# A nanobody against a YokE-like PH domain

The surface this nanobody covers combines aromatic and aliphatic side chains with charged patches, spread over helices, strands and loops. It belongs to a YokE-like PH domain-containing protein from Flavobacteriaceae.

Target sequence: MEHIFEAFQNSFQPDEKAIFIANVKDEKNEEGDLMLTNKRMVFYPAKPKEIYDVLFINIDLIDTVTRTEKGLIVSSGDKKGTYEIEHLKEDFIQKLKGLNANIQLS

Starting nanobody: QVQLQESGGGLVQAGGSLRLSCAASGYTFSINFMGWYRQAPGKEREFVAAILIGDYTLYADSVKGRFTISRDNAKNTVYLQMNSLKPEDTAVYYCAARDTYSNSRLYWGQGTQVTVSS

Structure prediction before any mutation:
Amino acid sequence: MEHIFEAFQNSFQPDEKAIFIANVKDEKNEEGDLMLTNKRMVFYPAKPKEIYDVLFINIDLIDTVTRTEKGLIVSSGDKKGTYEIEHLKEDFIQKLKGLNANIQLS
Amino acid sequence: QVQLQESGGGLVQAGGSLRLSCAASGYTFSINFMGWYRQAPGKEREFVAAILIGDYTLYADSVKGRFTISRDNAKNTVYLQMNSLKPEDTAVYYCAARDTYSNSRLYWGQGTQVTVSS
Repeated sequence: MEHIFEAFQNSFQPDEKAIFIANVKDEKNEEGDLMLTNKRMVFYPAKPKEIYDVLFINIDLIDTVTRTEKGLIVSSGDKKGTYEIEHLKEDFIQKLKGLNANIQLS
Repeated sequence: QVQLQESGGGLVQAGGSLRLSCAASGYTFSINFMGWYRQAPGKEREFVAAILIGDYTLYADSVKGRFTISRDNAKNTVYLQMNSLKPEDTAVYYCAARDTYSNSRLYWGQGTQVTVSS
């Protein structure tokens, strides 16, 4: 939805910009928008039920990205986001590594 | 670094109305998600209502059509208008807010008591 994208821009820090946006599915097969900015990764489900359903992970706190057959898993300590992203996974990974070169790939 | 202060709780008869307010203060730059949870004696804290990015609102099924959440961004304040109150709505109501940059940390207010008598 174009309105949700514009609303995300209104929540950005002055030097924050969107780098990657795609509609994806999470591990529960629920659709949502996966966004990467120069500050954070966001998964915003299409049908959130409460505040906790939206996932935010600070780029600097991401430690591992794991390739899967259909996509990837992004990890920050005990927090994980699992997404089906298929042909866009390498573009996502390249952009994320450009933001935080210390991320371990597996 | 974010402080949340609830107000507007009290005693009300069933069928009545109350309006809760929650003001956020301190370092509020990244606070874009605000909402309400409640906890009745002997029960776990449960979700009530929230305003998300883009003024998208969410409600628990038990309060849909009776409660309305709204926000005044200039005052960093969220409101919960509670109509057609039932004894089952009796609880301590907690304001919650999210920091959207520090791994989704949730901040809590101290709570305000709402008591609905029959």

All structures and binding outcomes here are computed predictions, with no experimental measurements behind them. Numbering is sequential along each chain, not by an antibody scheme. Each design mutates the incumbent, the best binder so far, and is compared with it.

## G54I

Binder Gly54, in CDR2, just grazes target Ala7. Would G54I be predicted to bind less well than the incumbent?

Yes, far less well, and no reliable pose emerges. A branched side chain may not fit here, or the loop may need glycine's backbone freedom.

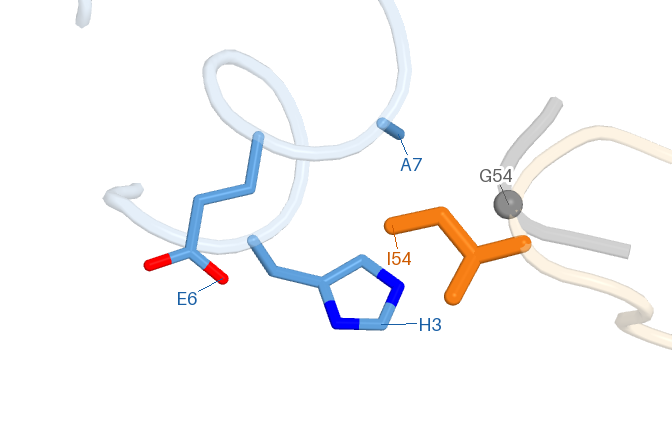
G54I is shown near target His3, Glu6 and Ala7, with the old side chain gray, the new one orange and target residues blue. Each close-up shows one of several predicted models, with close polar atoms joined by dashes; the text counts only contacts that most of the models share.

## T100Y and Y101S

In CDR3, Thr100 hydrogen-bonds to target Arg40 and rests on Phe56. Binder Tyr101 bonds to target Glu16, Arg40 and the backbone of Ser11 and Gln13. Are T100Y and Y101S likely to hurt the interaction?

Yes, severely: the prediction no longer settles on a credible complex. Serine probably cannot span tyrosine's polar network, though crowding at position 100 could also contribute.

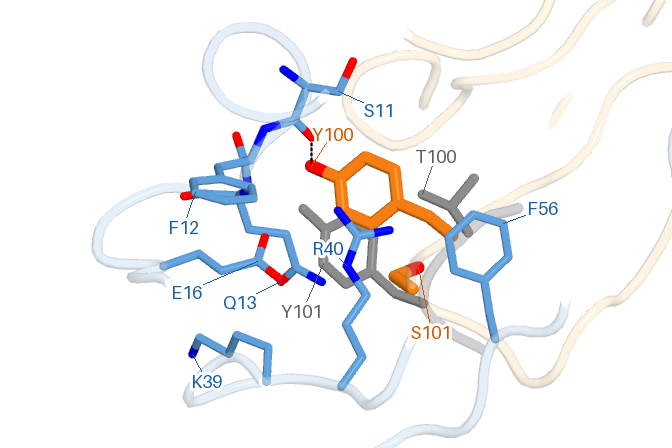
T100Y and Y101S are shown with target Gln13, Glu16, Arg40 and Phe56.

## N103T and L106Y

Asn103 in CDR3 bonds to target Ser76 and lies against Leu61 and Lys79, while binder Leu106 meets target Tyr52. With N103T and L106Y, is predicted binding better or worse?

Worse, and the pose becomes uncertain. Threonine may fall short of asparagine's partners, or tyrosine may be too bulky; the pair cannot be separated.

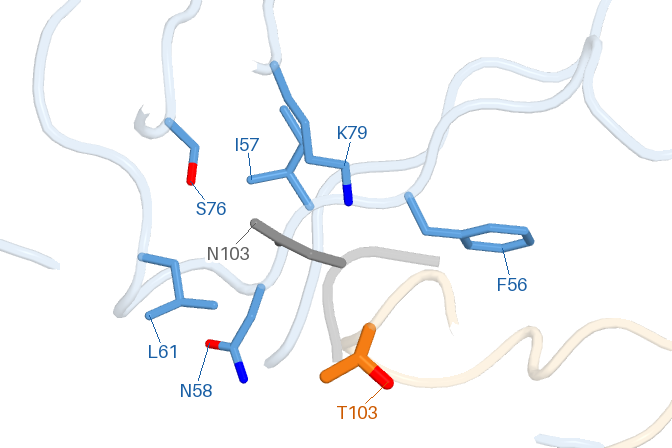
N103T is shown with target Asn58, Leu61, Ser76 and Lys79.

## N32R

Asn32 in CDR1 only brushes target Ser11. Would N32R be expected to weaken binding?

Yes. Arginine makes fuller contact with target Ser11, but this may not repay the cost of a long, positive side chain near target Arg40.

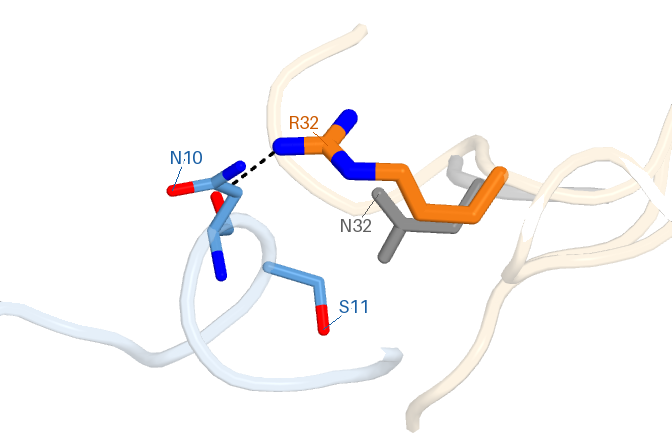
N32R is shown beside target Asn10 and Ser11.

## Y56R

Tyr56 in CDR2 leans on target Pro48. Is Y56R likely to harm the interaction?

No, predicted binding stays about the same, so the starting design remains the incumbent. Arginine keeps the contact with target Pro48, reaches Tyr44 and bonds to the backbone of Pro45 and Ala46. The cost of ordering a flexible side chain may offset these gains.

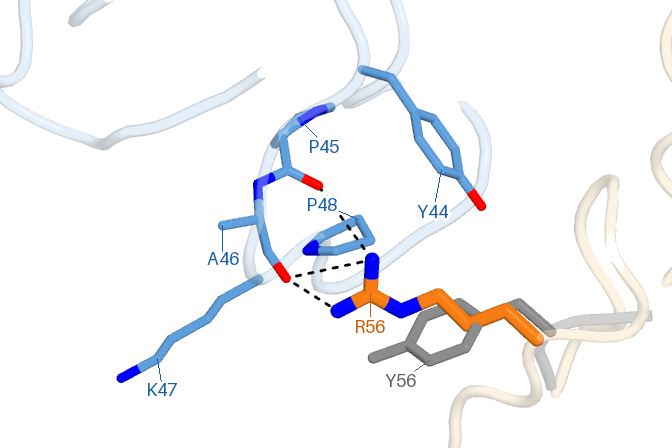
Y56R is shown with target Tyr44, Pro45, Ala46 and Pro48.

## G35A and L52V

Gly35 in CDR1 has a glancing contact with target Ile51, and Leu52 in CDR2 sits against target Pro48 and Ile51. Do G35A and L52V make modelled binding better or worse?

Far worse, with no dependable pose. The added methyl could crowd target Ile51, or the shorter valine could leave a gap beside it.

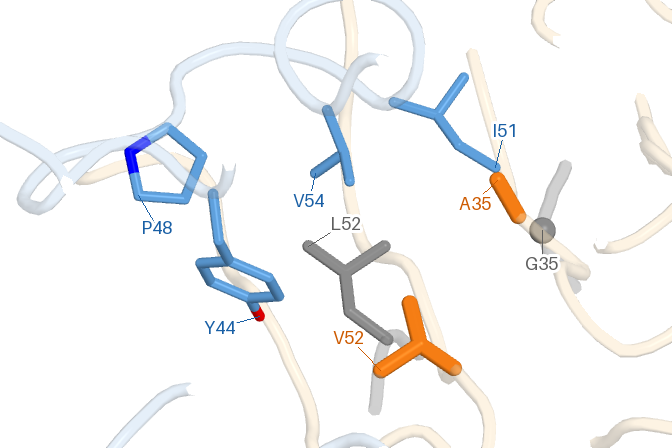
L52V and G35A are shown with target Tyr44, Pro48, Ile51 and Val54.

## T100G and L106T

Binder Thr100 bonds to target Arg40 through both side chain and backbone and touches Phe56; binder Leu106 contacts target Tyr52. Would T100G with L106T be predicted to bind less well?

No, far better, and this design becomes the incumbent. Gly100 keeps the backbone bond to target Arg40, and Thr106 still meets target Tyr52. Binder Ser104 gains a backbone-to-backbone bond with target Phe56. Framework Tyr37 now lies against target Ile51 and Tyr52, while binder Phe33 leaves Ile51. Smaller residues may let the binder settle more closely, though neither mutation can be credited alone.

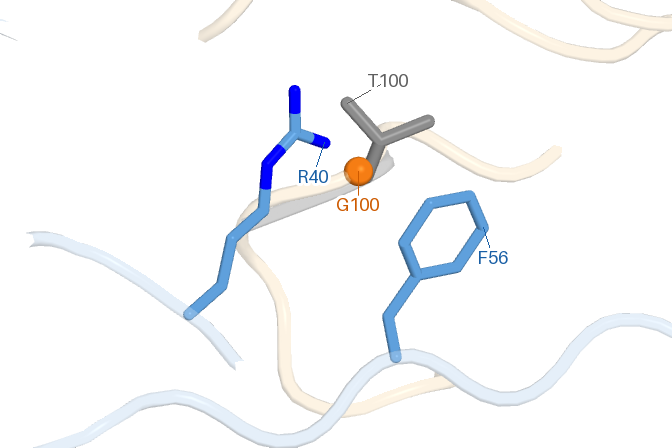
T100G is shown with target Arg40 and Phe56.

## G100A and S104P

Binder Gly100 holds target Arg40 through its backbone, and binder Ser104 bonds to the backbone of target Phe56 and touches Lys79. Are G100A and S104P likely to hurt the interaction?

Yes, predicted binding falls sharply. Ala100 trades the bond to target Arg40 for contact with Phe56, and Pro104 finds no lasting partner. Binder Tyr101 also loses its bond to target Gln13. Proline's rigidity, alanine's methyl or both may displace CDR3.

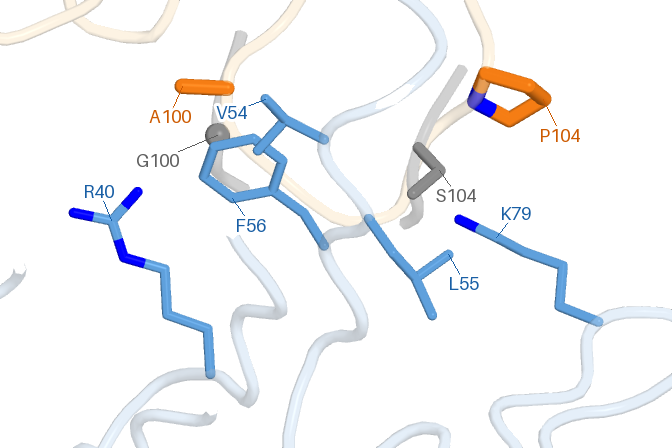
S104P and G100A are shown with target Arg40, Phe56 and Lys79.

## S104G

Binder Ser104 lies along the target's Phe56 strand, bonding to its backbone and touching Lys79. Is S104G predicted to bind better or worse?

Better, and it joins Gly100 and Thr106 in the new incumbent. Gly104 hardly contacts either target residue, but binder Asn103 gains a backbone bond to target Lys79. Glycine's flexibility may let its neighbor sit more favorably.

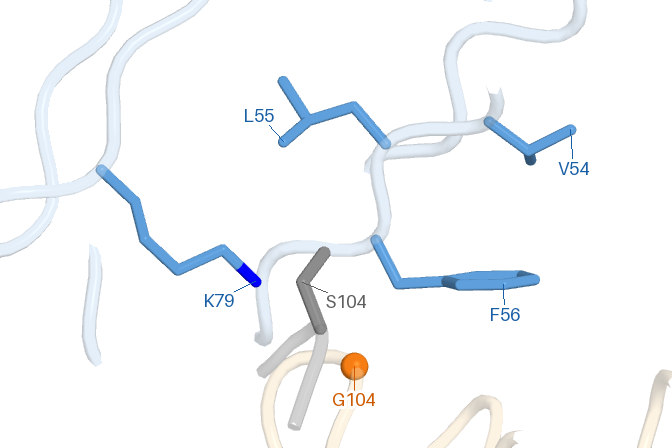
S104G is shown with target Val54, Leu55, Phe56 and Lys79.

## F33A and G100A

Phe33 in CDR1 nestles among target Phe8, Ile51, Val54 and Phe56, while binder Gly100 bonds to target Arg40. Would F33A with G100A be expected to bind less well?

Yes, much less well. Ala33 reaches only target Ile51, and Ala100 again exchanges the Arg40 bond for contact with target Phe56. Removing a ring from this hydrophobic patch is probably costly, but Ala100 may share the blame.

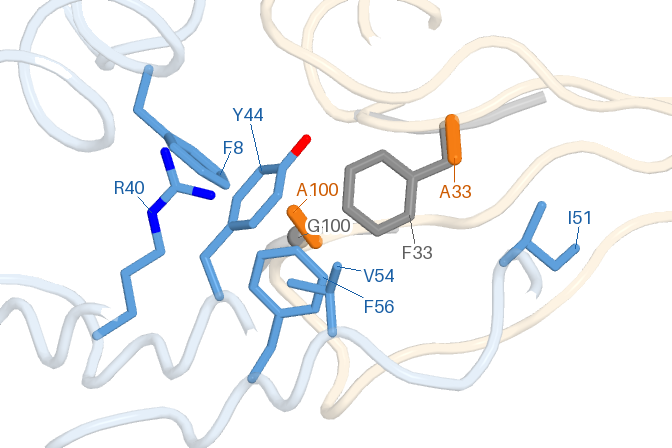
F33A and G100A are shown with target Phe8, Arg40, Ile51, Val54 and Phe56.

## R98S and T106I

Arg98 in CDR3 bonds to the backbone of target Ile51 and Val54, lies across Tyr52 and Phe56, and comes close to the similarly charged Lys79. Binder Thr106 touches target Tyr52. Are R98S and T106I likely to damage the interaction?

No, the prediction is about level, and the incumbent stays. Ser98 retains only a faint contact with target Phe56, while Ile106 keeps target Tyr52. Relief of charge repulsion or better packing by isoleucine may balance the lost bonds.

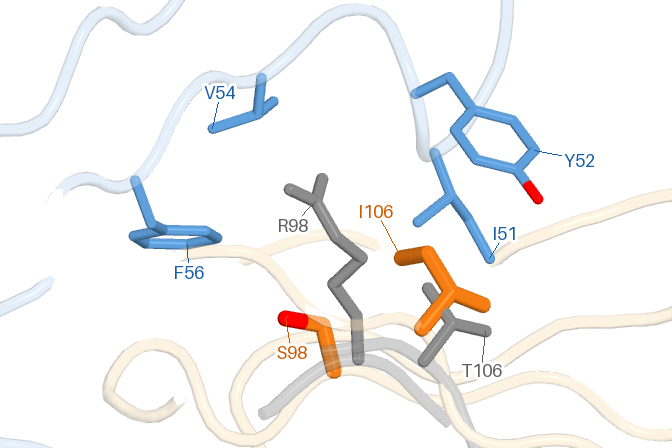
R98S and T106I are shown with target Ile51, Tyr52, Val54 and Phe56.

## G100S

Binder Gly100 engages target Arg40 through its backbone alone. Does G100S make predicted binding better or worse?

Worse. Serine bonds to target Arg40 and touches Phe56, but the backbone bond disappears and binder Phe33 loses target Phe8. A neutral hydrogen bond apparently does not make up for giving up glycine's fit.

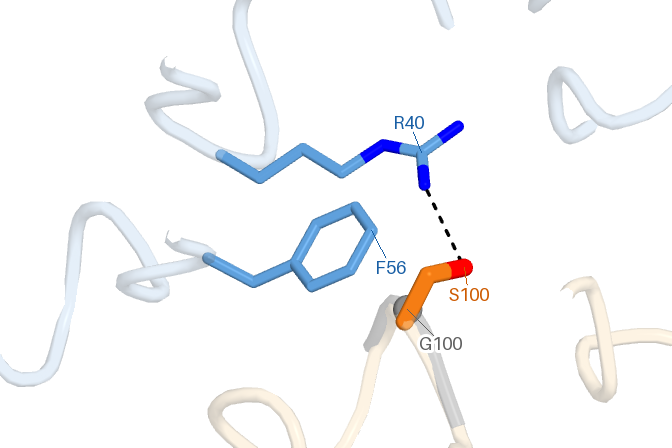
G100S is shown with target Arg40 and Phe56.

## R98L and N103F

Binder Arg98 bonds to the backbone of target Ile51 and Val54. Binder Asn103 now bonds to target Asn58, Ser76 and Lys79 and touches Leu61. Would R98L with N103F be predicted to bind less well?

Yes, by a wide margin. Leu98 contacts target Ile51 and Phe56 without hydrogen bonds. Phe103 keeps target Leu61 and Lys79 but loses Asn58 and Ser76, and binder Gly100 and Tyr101 lose backbone bonds too. Since an earlier design tolerates losing Arg98, position 103 is the likelier cause, though it is not isolated.

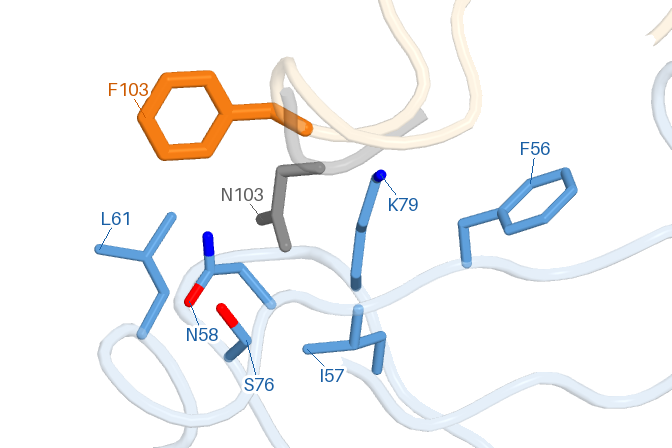
N103F is shown with target Asn58, Leu61, Ser76 and Lys79.

## N32F

In the incumbent, binder Asn32 bonds to target Arg40 and touches Phe56. Is N32F likely to hurt the interaction?

Yes, predicted binding drops. Phe32 contacts target Phe8, Val54 and Phe56, but the Arg40 bond goes and binder Phe33 loses target Phe8. Like arginine, the ring may be too large here.

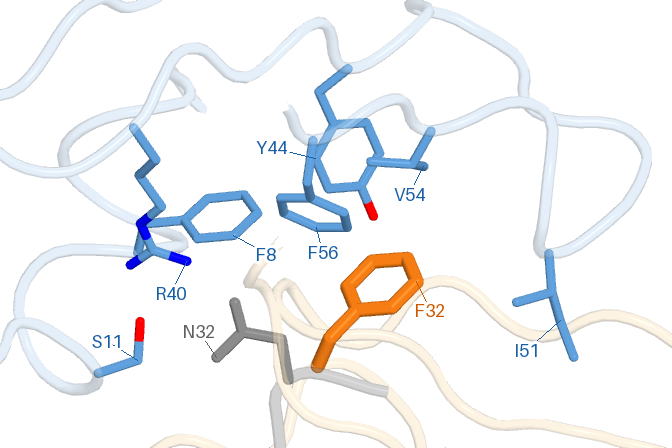
N32F is shown with target Phe8, Arg40, Val54 and Phe56.

## N32I

N32I replaces the same asparagine, beside target Arg40 and Phe56, with a branched aliphatic residue. Is modelled binding better or worse?

Neither; it is about the same, and Asn32 stays. Ile32 contacts target Phe8 and Phe56, and binder Gly104 gains a backbone bond with the latter. The Arg40 bond and binder Phe33's contact with Phe8 vanish here too, so those losses alone cannot explain N32F. Isoleucine's smaller size may be the difference.

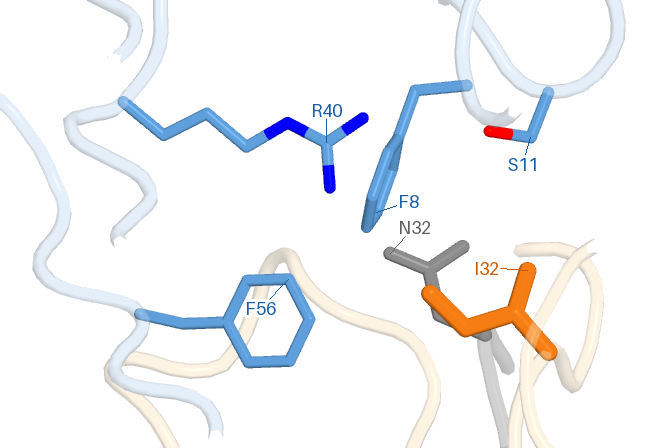
N32I is shown with target Phe8, Ser11, Arg40 and Phe56.

## L58K and R98H

Leu58 in CDR2 covers target Pro48, Lys49 and Glu50, and binder Arg98 bonds to the backbone of target Ile51 and Val54. Would L58K with R98H be expected to bind less well?

Yes, far less well, and no convincing complex forms. Lysine may pack poorly beside target Lys49, or histidine may fit badly in arginine's place. Without a pose, both remain guesses.

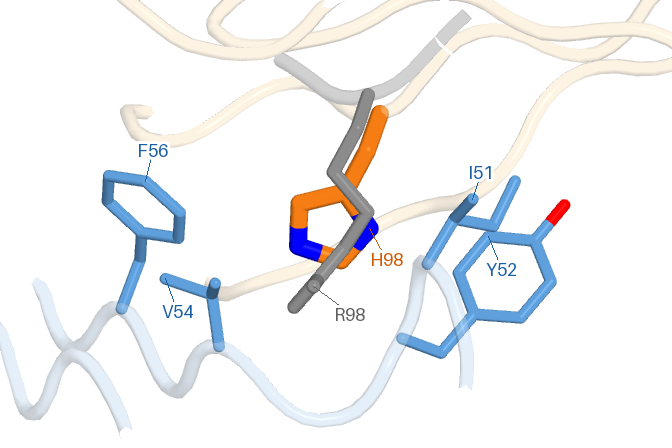
R98H is shown with target Ile51, Tyr52, Val54 and Phe56.

## G100E and T106V

Binder Gly100 has its backbone bond to target Arg40, and binder Thr106 rests on target Tyr52. Are G100E and T106V likely to hurt the interaction?

No, they are predicted to help, and both are kept. Glu100 forms a salt bridge with target Arg40 and lies against Phe56, while Val106 keeps target Tyr52. Binder Asn32 gains a bond to target Ser11, and binder Phe33 reaches target Tyr44. Charge pairing may supply what alanine and serine lack at position 100, though valine could contribute too.

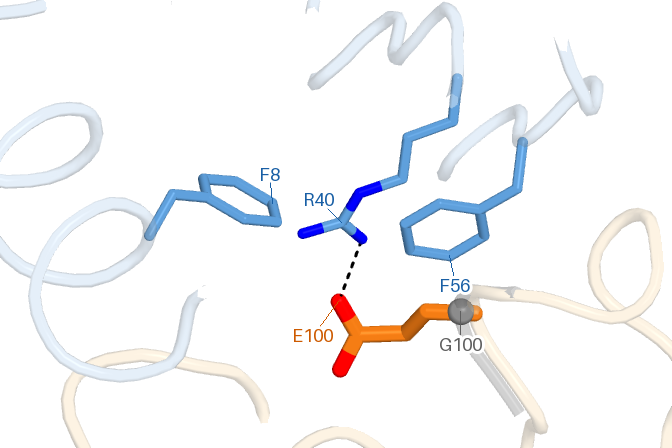
G100E is shown with target Phe8, Arg40 and Phe56.

## What this target wants from a binder

The best design carries T100E, S104G and L106V relative to the start. It is predicted to bind far better, with a confidently modelled interface.

Final nanobody: QVQLQESGGGLVQAGGSLRLSCAASGYTFSINFMGWYRQAPGKEREFVAAILIGDYTLYADSVKGRFTISRDNAKNTVYLQMNSLKPEDTAVYYCAARDEYSNGRVYWGQGTQVTVSS

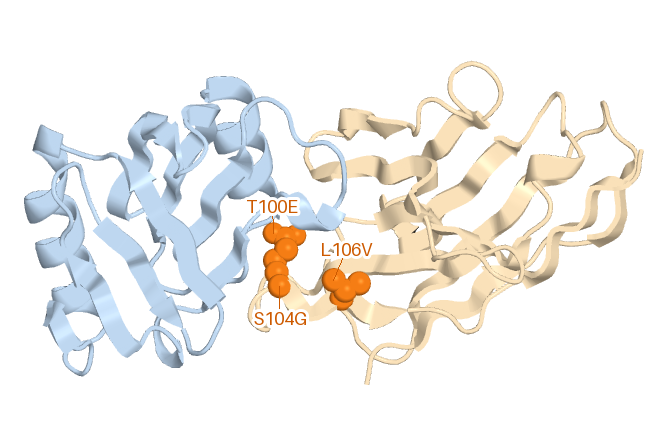
The final complex is shown with the target pale blue, the binder pale orange and side chains that differ from the start as orange spheres.

The predictions favor hydrophobic cover for the target's Phe8, Tyr44, Ile51, Val54 and Phe56, supplied by binder Phe33, Leu52 and Ile53, with binder Leu58 over target Pro48 to Glu50. Framework Tyr37 bonds to target Glu50, and a modest side chain such as valine at binder position 106 suits target Tyr52.

In CDR3, they favor glutamate, or otherwise glycine, at position 100 opposite target Arg40, and a flexible glycine at 104. They also favor keeping the polar networks of Tyr101, around target Gln13, Glu16 and Arg40, and Asn103, around target Asn58, Ser76 and Lys79. Binder position 56 accepts tyrosine or arginine, and 32 accepts asparagine or isoleucine.

Single mutations argue against isoleucine at binder position 54, arginine or phenylalanine at 32, and serine at 100. Paired mutations give less certain warnings against shrinking binder Phe33, Leu52 or Tyr101, replacing Asn103 or Leu58, and placing alanine at 35 or 100 or proline at 104. Added contacts alone do not reliably improve predicted binding.